The target is the guanine nucleotide exchange factor MSS4 from Mollusca.

Target sequence: MAESGATPVGDDVSAFYDLVENGKNKTSIYCQRCRSLVLSPNNATLVEKEFYLPYMFKKKVETQPTEGEDLKAFWLVKDMYTFDNVGFSNTVDSIKYLICADCEIGPIGWHNITDKKSFYIAVERVRHE

Starting minibinder: MERLRRRLRIYARFAKEVGDPEIRERILRILDVAEANPNDPEILEEALEELRDIVLDSDVPFILRGYRDQ

Here is the predicted structure of the unmutated complex.
Amino acid sequence: MAESGATPVGDDVSAFYDLVENGKNKTSIYCQRCRSLVLSPNNATLVEKEFYLPYMFKKKVETQPTEGEDLKAFWLVKDMYTFDNVGFSNTVDSIKYLICADCEIGPIGWHNITDKKSFYIAVERVRHE
Amino acid sequence: MERLRRRLRIYARFAKEVGDPEIRERILRILDVAEANPNDPEILEEALEELRDIVLDSDVPFILRGYRDQ
């Protein structure tokens, strides 16, 4: 397959089942860069959902960045207030990207503003400890 | 109750920075109700729900900070 038309693809959810206990995240979830606590244990469910997520962007996004990957494994959180620390970008095409609240670098996840009860953290963009 | 009041203070700070006067007015009105009822968890929780909806429906960035893990 030609690389020029291919977007990198993350691992399936099955690669992350050892991070789940009693249907929820077994560990705390931290920013990979600055160790800000994003989510405490037992607060998110592991779901399979394909979503293109840029590799990096500043907190203000005028247009969709051109580089990123299709990720398949996300922690689903049903309430913004379940997060210990989280930031949200400006809205682009109904999407707010989630960022680290402390270093303000992301994206670590996404939220579609039309789906008010669904906040997604990319399993591969955070640290589990 | 302390967690609820701390989160409401985040919105007081955010209201000072938001540029849209209509959004700022809506936030301040909700905060006034919460400040008038500081020990009523039902009123404080409802205020937080309304505030969440306002900021997530807007085009501006928002930072929610709680306590850090040790």
């Amino acid at each position: 397959m030609a690389e020029s038309g291919a977007t990198p693809v993350g691992d399936d959810v099955s690669a992350f089942y050892d991070l789940v206990e009693n249907g929820k995240n077994k560990t705390s979830i931290y920013c990979q860069r600055c160790r800000s606590l994003v989510l405490s244990p037992n607060n998110a469910t592991l779901v399979e959902k394909e979503f293109y997520l840029p590799y990096m962007f500043k907190k203000k996004v005028e247009t969709q960045p051109t580089e990123g990957e299709d990720l398949k494994a996300f922690w689903l959180v049903k309430d913004m207030y379940t997060f210990d620390n989280v930031g949200f970008s400006n809205t682009v095409d109904s999407i707010k990207y989630l960022i680290c609240a402390d270093c303000e670098i992301g994206p670590i996840g996404w939220h579609n503003i039309t789906d008010k009860k669904s906040f997604y953290i990319a399993v591969e963009r955070v640290r589990h400890e | 109750m302390e967690r609820l009041r701390r989160r409401l203070r985040i919105y007081a700070r955010f209201a000072k920075e938001v540029g849209d006067p209509e959004i700022r007015e809506r936030i301040l009105r909700i905060l006034d109700v919460a400040e008038a009822n500081p020990n009523d968890p039902e009123i404080l929780e409802e205020a937080l729900e309304e505030l969440r909806d306002i900021v997530l429906d807007s085009d501006v960035p928002f930072i929610l900070r709680g306590y850090r893990d040790q």

Every structure and outcome here is a computed prediction, and none has been confirmed by experiment.

Q: The starting binder is the first reference. Its Y11 hydrogen-bonds to and rests against target Y81, while its R52 forms a salt bridge with target D79 and touches M80 and Y81. Are Y to F at position 11 and R to L at position 52 together predicted to be beneficial, detrimental or neutral?

A: Strongly detrimental. F11 still meets target Y81 but has no hydroxyl for the hydrogen bond, and L52 retains only target M80. Either lost polar link could contribute.

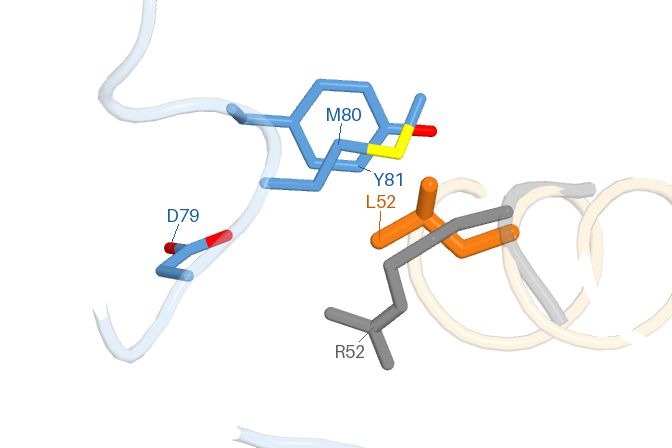
R to L at position 52 near target D79, M80 and Y81, with the old side chain gray, the new one orange and target residues blue. Each close-up shows one of several predicted models, with close polar atoms joined by dashes; the text goes by what most predictions agree on, which may be fewer bonds.

Q: Binder V55 grazes target K96. L64, on the binder's strand, pairs its backbone with target V86 and nestles against M80, Y81 and V86. Will V to K at position 55 with L to H at position 64 strengthen predicted engagement?

A: No, it weakens greatly. H64 keeps the pairing and hydrogen-bonds to the backbone of target M80 and F83, while K55 only brushes target K96. A polar ring may suit this greasy patch poorly, and the two lysines may repel.

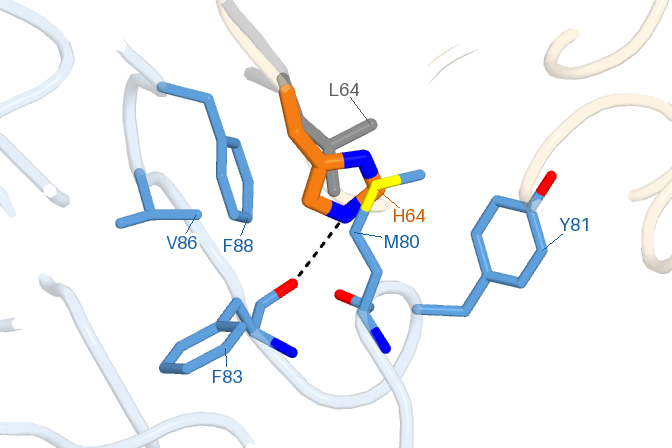
L to H at position 64, with target M80, Y81, F83 and V86.

Q: Binder R7 lies against target Y81 and hydrogen-bonds to the backbone of Y81 and F83, and R52 bridges to target D79. Is predicted binding enhanced by R to Y at position 7 with R to A at position 52?

A: Yes, enhanced, and this design becomes the reference. Y7 keeps both kinds of contact with target Y81, which A52 also touches. Binder R3 gains a hydrogen bond to that residue's backbone, and binder E49 a salt bridge with target K117. The D79 bridge appears dispensable, perhaps because less charged surroundings suit the Y81 ring.

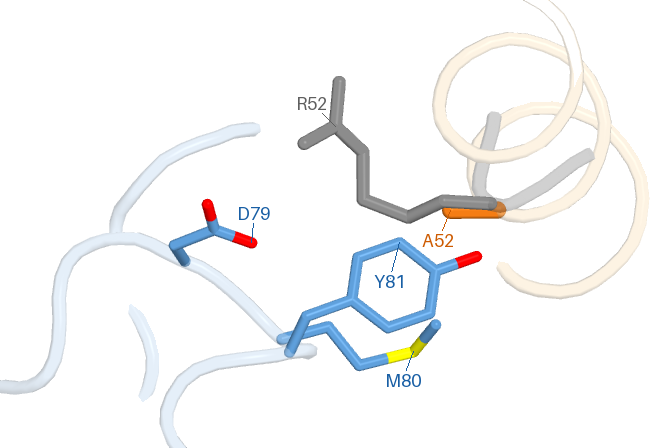
R to A at position 52, with target D79, M80 and Y81.

Q: Binder D53 forms a salt bridge with target K116, and binder I63 sits against target I99 and A101. Does D to N at position 53 with I to A at position 63 give a stronger predicted binder than the reference?

A: No, weaker. Uncharged N53 hardly reaches target K116, and A63 only skims target V86, G87 and A101. Losing a charge pair and losing hydrophobic coverage are both plausible costs.

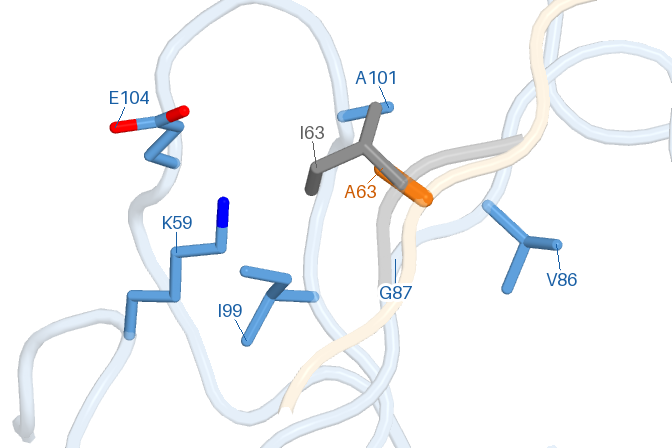
I to A at position 63, with target V86, G87, I99 and A101.

Q: Binder Y7 leans on target Y81 and bonds to its backbone, while the backbone of binder G66 bonds to target D84 and N85. A quick check on Y to D at position 7 with G to Q at position 66: predicted gain, loss or wash?

A: Loss. D7 touches target Y81 without the hydrogen bond. Q66 keeps the backbone links and adds bonds to the backbone of target Y81 and F83. These may not repay the loss of an aromatic ring or of glycine's flexibility.

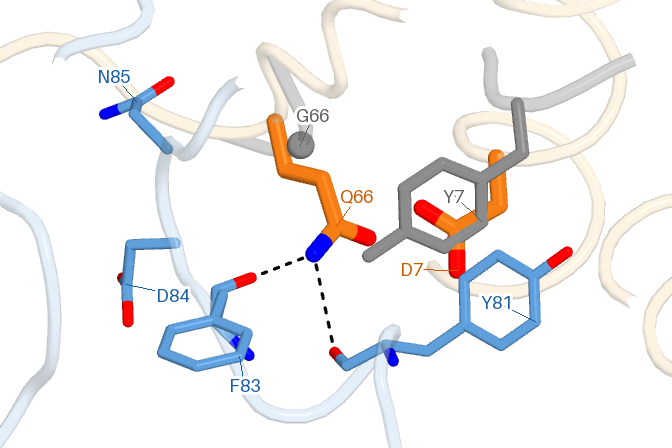
G to Q at position 66 and Y to D at position 7, with target Y81, F83, D84 and N85.

Q: Binder Y11 hydrogen-bonds to target Y81, and binder L64 touches target M80 and Y81. Do Y to K at position 11 and L to I at position 64 improve predicted binding, or are they a liability?

A: They are a major liability. K11 finds no stable partner, and I64 contacts target M80, V86 and F88 but leaves Y81. Binder Y7 no longer rests on that ring either, so dismantling the enclosure around target Y81 is a likely cause.

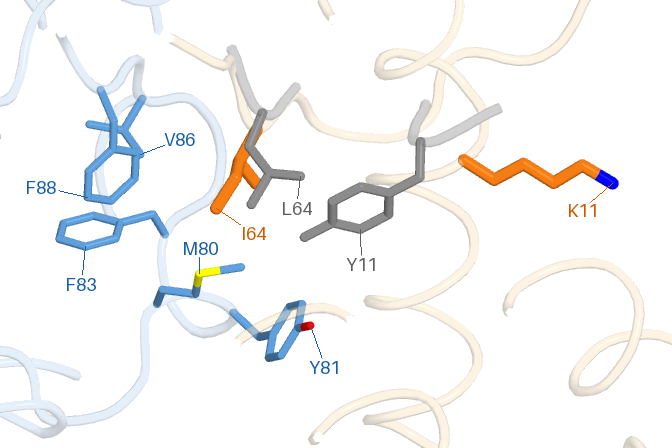
L to I at position 64 and Y to K at position 11, with target M80, Y81, V86 and F88.

Q: In the loop before the binder's strand, the backbone of S58 bonds to target T91 and K96, and P61 touches target K59, S89 and N90. Which label fits the prediction for S to Q at position 58 with P to I at position 61: beneficial, detrimental or neutral?

A: Detrimental. Q58 holds only target K96, and I61 only target S89. The larger side chains may disturb how the loop sits.

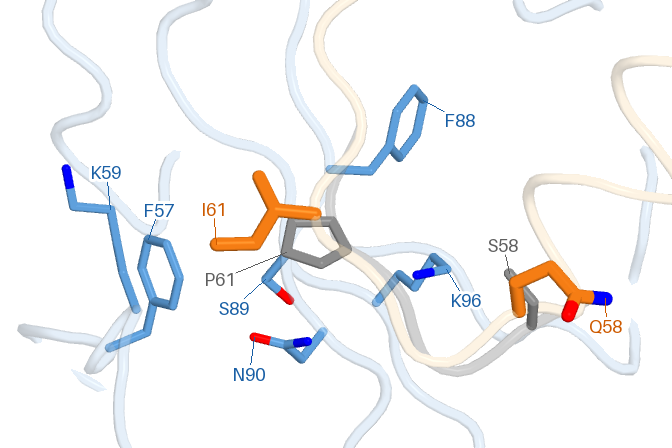
P to I at position 61 and S to Q at position 58, with target K59, S89, N90 and K96.

Q: Binder Y7 and L48 both touch and hydrogen-bond to target Y81, L48 through its own backbone. Will Y to W at position 7 with L to F at position 48 let the modelled binder engage more strongly?

A: No, far less strongly. Both new rings touch target Y81, and F48 keeps its bond, but binder positions 7 and 3 lose theirs to the Y81 backbone. Crowding is possible, though the contacts hardly explain so large a drop.

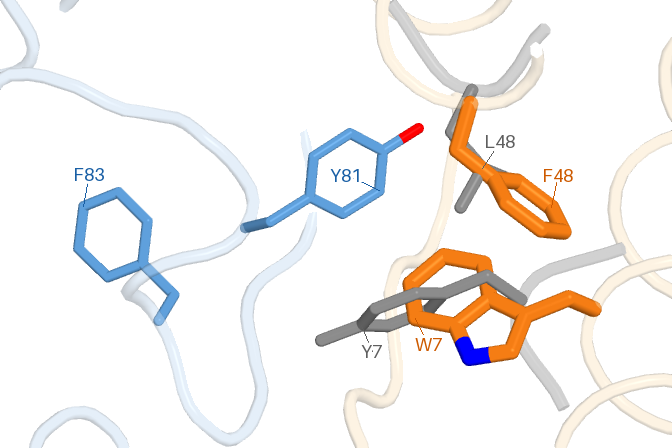
L to F at position 48 and Y to W at position 7, with target Y81 and F83.

Q: Binder P61 meets target K59, S89 and N90, and binder Y67 lies against target D84. Is binding expected to be enhanced by P to T at position 61 with Y to S at position 67?

A: Yes, enhanced, and both replacements enter the reference. T61 stays beside target S89 and N90, while S67 bonds backbone to backbone with target D84 and hydrogen-bonds to N85. Small hydroxyl-bearing residues may suit these polar loops, although the credit cannot be divided.

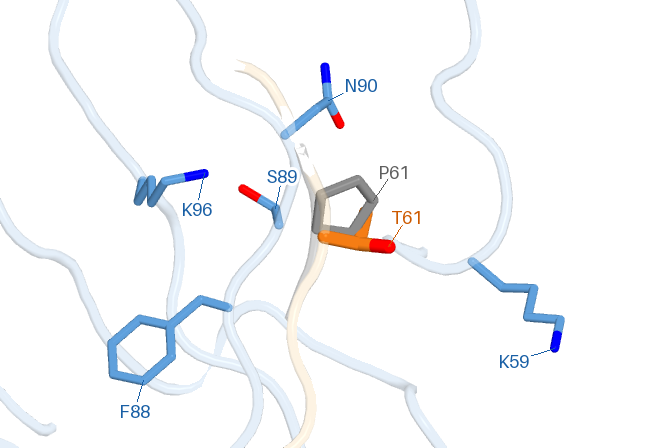
P to T at position 61, with target K59, S89 and N90.

Q: Binder L48 adjoins target Y81, and binder I63 now touches target A101 and E104. Is the design with L to K at position 48 and I to Q at position 63 predicted to bind more strongly than the reference?

A: No, more weakly. K48 preserves the contacts with target Y81, but Q63 keeps only target A101, and binder G66 and S67 lose backbone bonds to target N85 and D84, respectively. Both sites probably prefer more hydrophobic side chains.

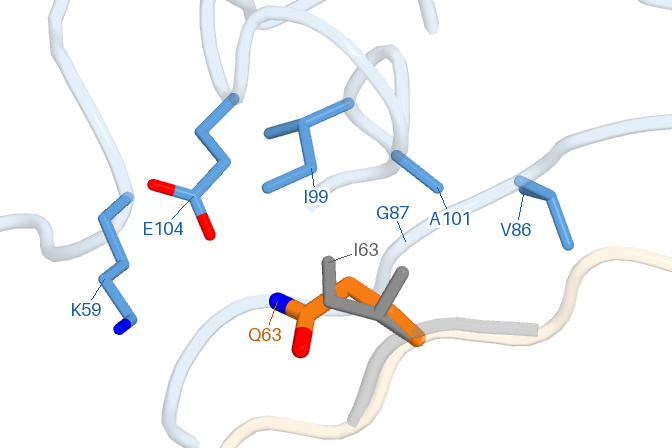
I to Q at position 63, with target I99, A101 and E104.

Q: Binder I63 touches target A101 and E104, while its neighbor L64 touches target M80 and Y81. For I to Y at position 63 with L to F at position 64, is the prediction a gain, a loss or a wash?

A: Gain, making this design the reference. Y63 spreads across target G87, I99, A101 and E104. F64 adds target F83 to its contacts and keeps the backbone pairing with V86. The rings probably fill the surfaces on either side of the strand more fully.

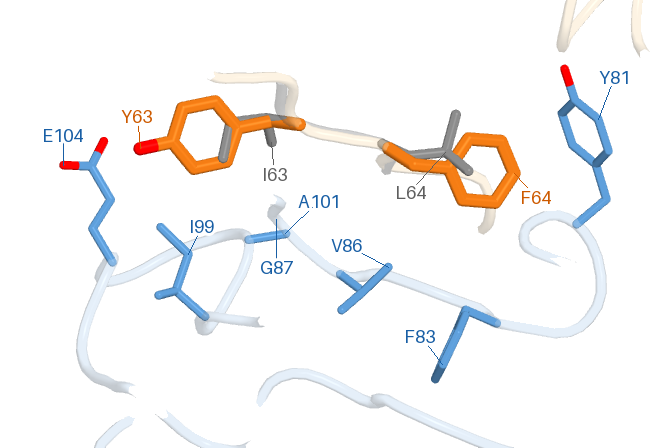
L to F at position 64 and I to Y at position 63, with target Y81, F83, G87, I99, A101 and E104.

Q: Binder V55 just reaches target K96, and binder L56 tucks against target M80, F88 and F119. Are V to E at position 55 and L to Y at position 56 a predicted improvement or a liability?

A: A severe liability. The binder can no longer be placed reliably, so its new contacts are unknown. Tyrosine may be too large for the leucine's hydrophobic niche, but the glutamate could also be responsible.

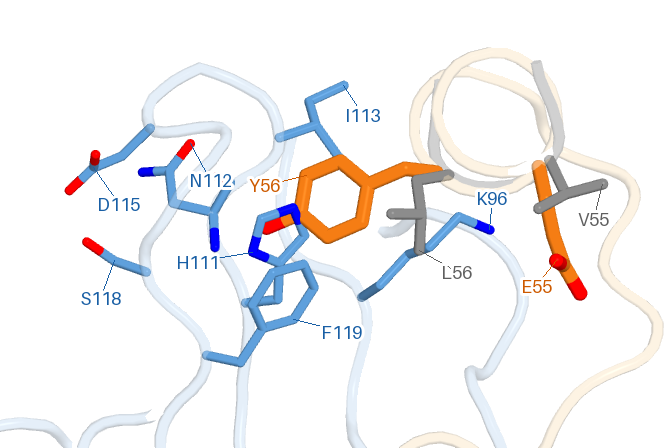
L to Y at position 56 and V to E at position 55, overlaid on the reference's pose, with target K96, H111, I113 and F119.

Q: Binder F64 contacts target M80, Y81 and F83, and binder G66 makes backbone bonds to target D84 and N85. Is the computed effect of F to I at position 64 with G to F at position 66 beneficial, detrimental or neutral?

A: Detrimental. I64 touches target M80 and V86 but neither aromatic ring. F66 keeps the backbone bonds without adding contacts, and binder R65 loses its salt bridge with target D102. Isoleucine's shape seems a poorer match, and position 66 may again miss its glycine.

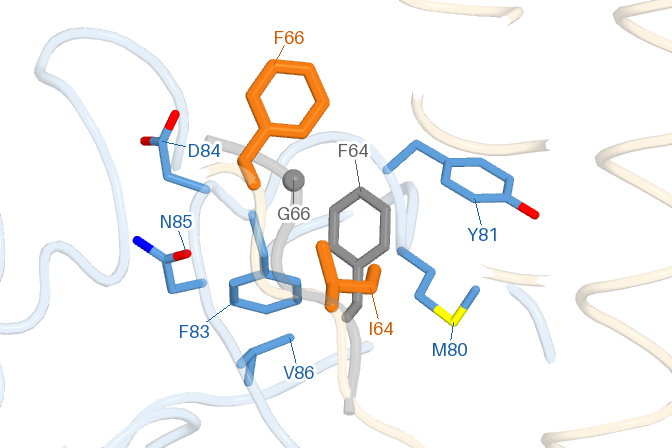
F to I at position 64 and G to F at position 66, with target M80, Y81, F83, D84 and N85.

Q: Binder T61 now hydrogen-bonds to the backbone of target N90, and binder Y63 covers target G87, I99, A101 and E104. Will T to S at position 61 with Y to H at position 63 tighten predicted engagement?

A: No, it loosens sharply. S61 touches target S89 but lacks the N90 bond, H63 loses target A101, and binder F64 slips off target F83. The smaller side chains may seat the strand less well.

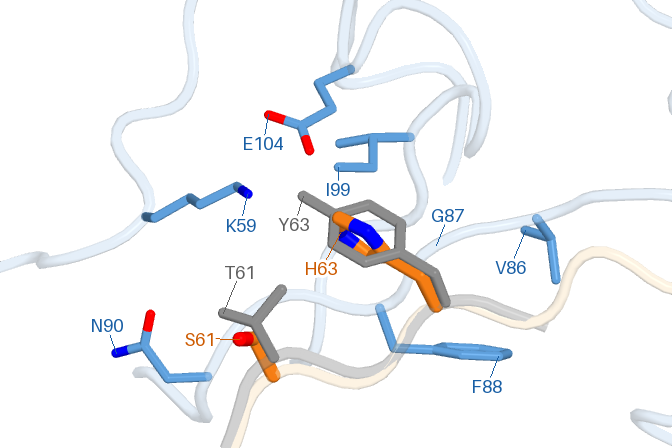
Y to H at position 63 and T to S at position 61, with target G87, N90, I99 and E104.

Q: Binder E45 has no lasting contact with the target, whereas binder F64 meets target M80, Y81 and F83. Is modelled binding enhanced by E to Q at position 45 with F to L at position 64?

A: No, diminished. Q45 also stays clear of the target. L64 trades target F83 for V86, and binder F62 loses target M80. The missing ring is the likelier cause, though an indirect effect of removing the charge remains possible.

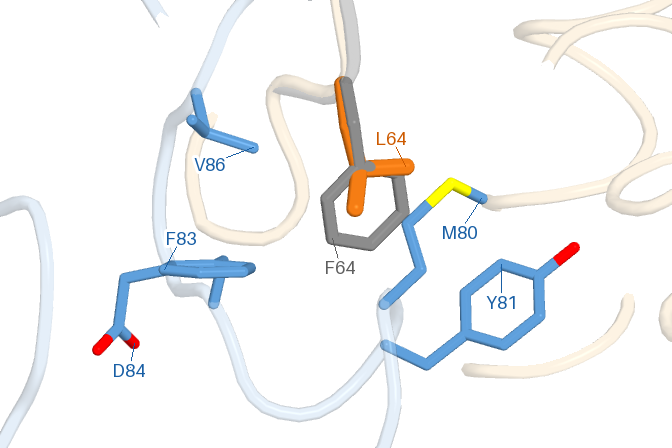
F to L at position 64, with target M80, Y81, F83 and V86.

Q: The backbone of binder V60 bonds to target K96, and binder F64 occupies the patch formed by target M80, Y81 and F83. Does V to F at position 60 with F to Y at position 64 give a stronger predicted binder than the reference?

A: No, much weaker. F60 keeps its backbone bond. Y64 stays paired with target V86 and touches F83, but loses M80 and Y81. Its hydroxyl may fit this nonpolar site poorly, although the extra bulk at position 60 could contribute.

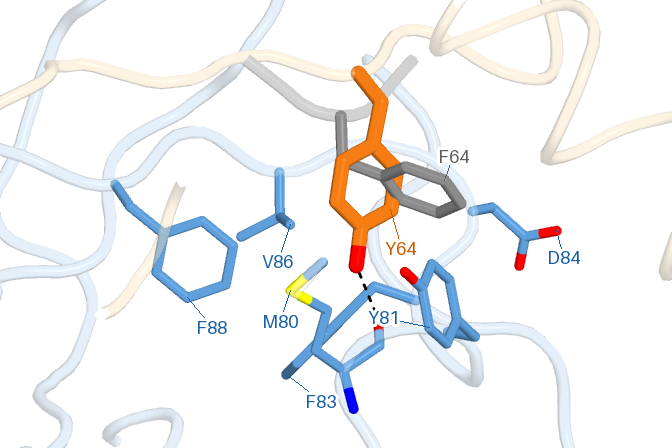
F to Y at position 64, with target M80, Y81, F83 and V86.

The best design overall is the last reference, which carries Y7, A52, T61, Y63, F64 and S67. It has a confidently modelled interface and is predicted to bind far better than the start.

Final sequence: MERLRRYLRIYARFAKEVGDPEIRERILRILDVAEANPNDPEILEEALEELADIVLDSDVTFYFRGSRDQ

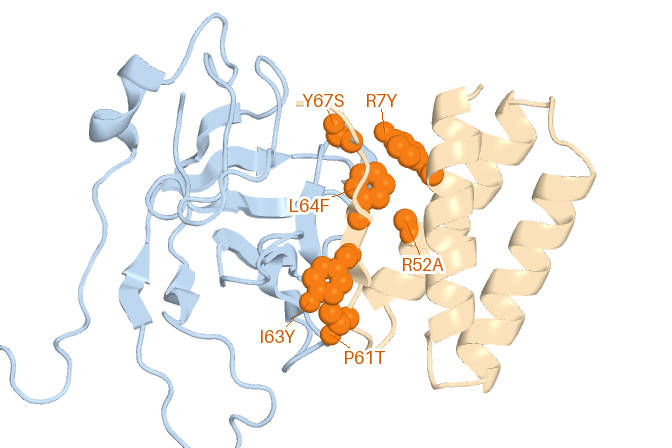
The final complex, with the target pale blue, the binder pale orange and side chains that differ from the start as orange spheres.

The predictions favor a binder that pairs a strand with the target and surrounds target Y81. The backbones of binder F62 and F64 bond to target F88 and V86, and G66 and S67 continue the pairing at target D84. Phenylalanine is favored at position 64, against target M80, Y81 and F83, and tyrosine at position 63, over target I99 and A101.

On the binder's helices, Y7, Y11, L48 and a small A52 enclose target Y81, with Y11 supplying a hydrogen bond, while L56 fits against target M80, F88 and F119. The predictions also favor keeping binder S58 and T61 beside the target's N90 and T91 loop. Binder D57 and R65, never varied, form salt bridges with target K116 and D102.

Because replacements came in pairs, individual preferences remain inferences. The predictions argue against polar or beta-branched residues at binder position 64, smaller ones at 63, loss of the tyrosine at 11 or the glycine at 66, charge at 55, and added bulk at 48, 56 or 60.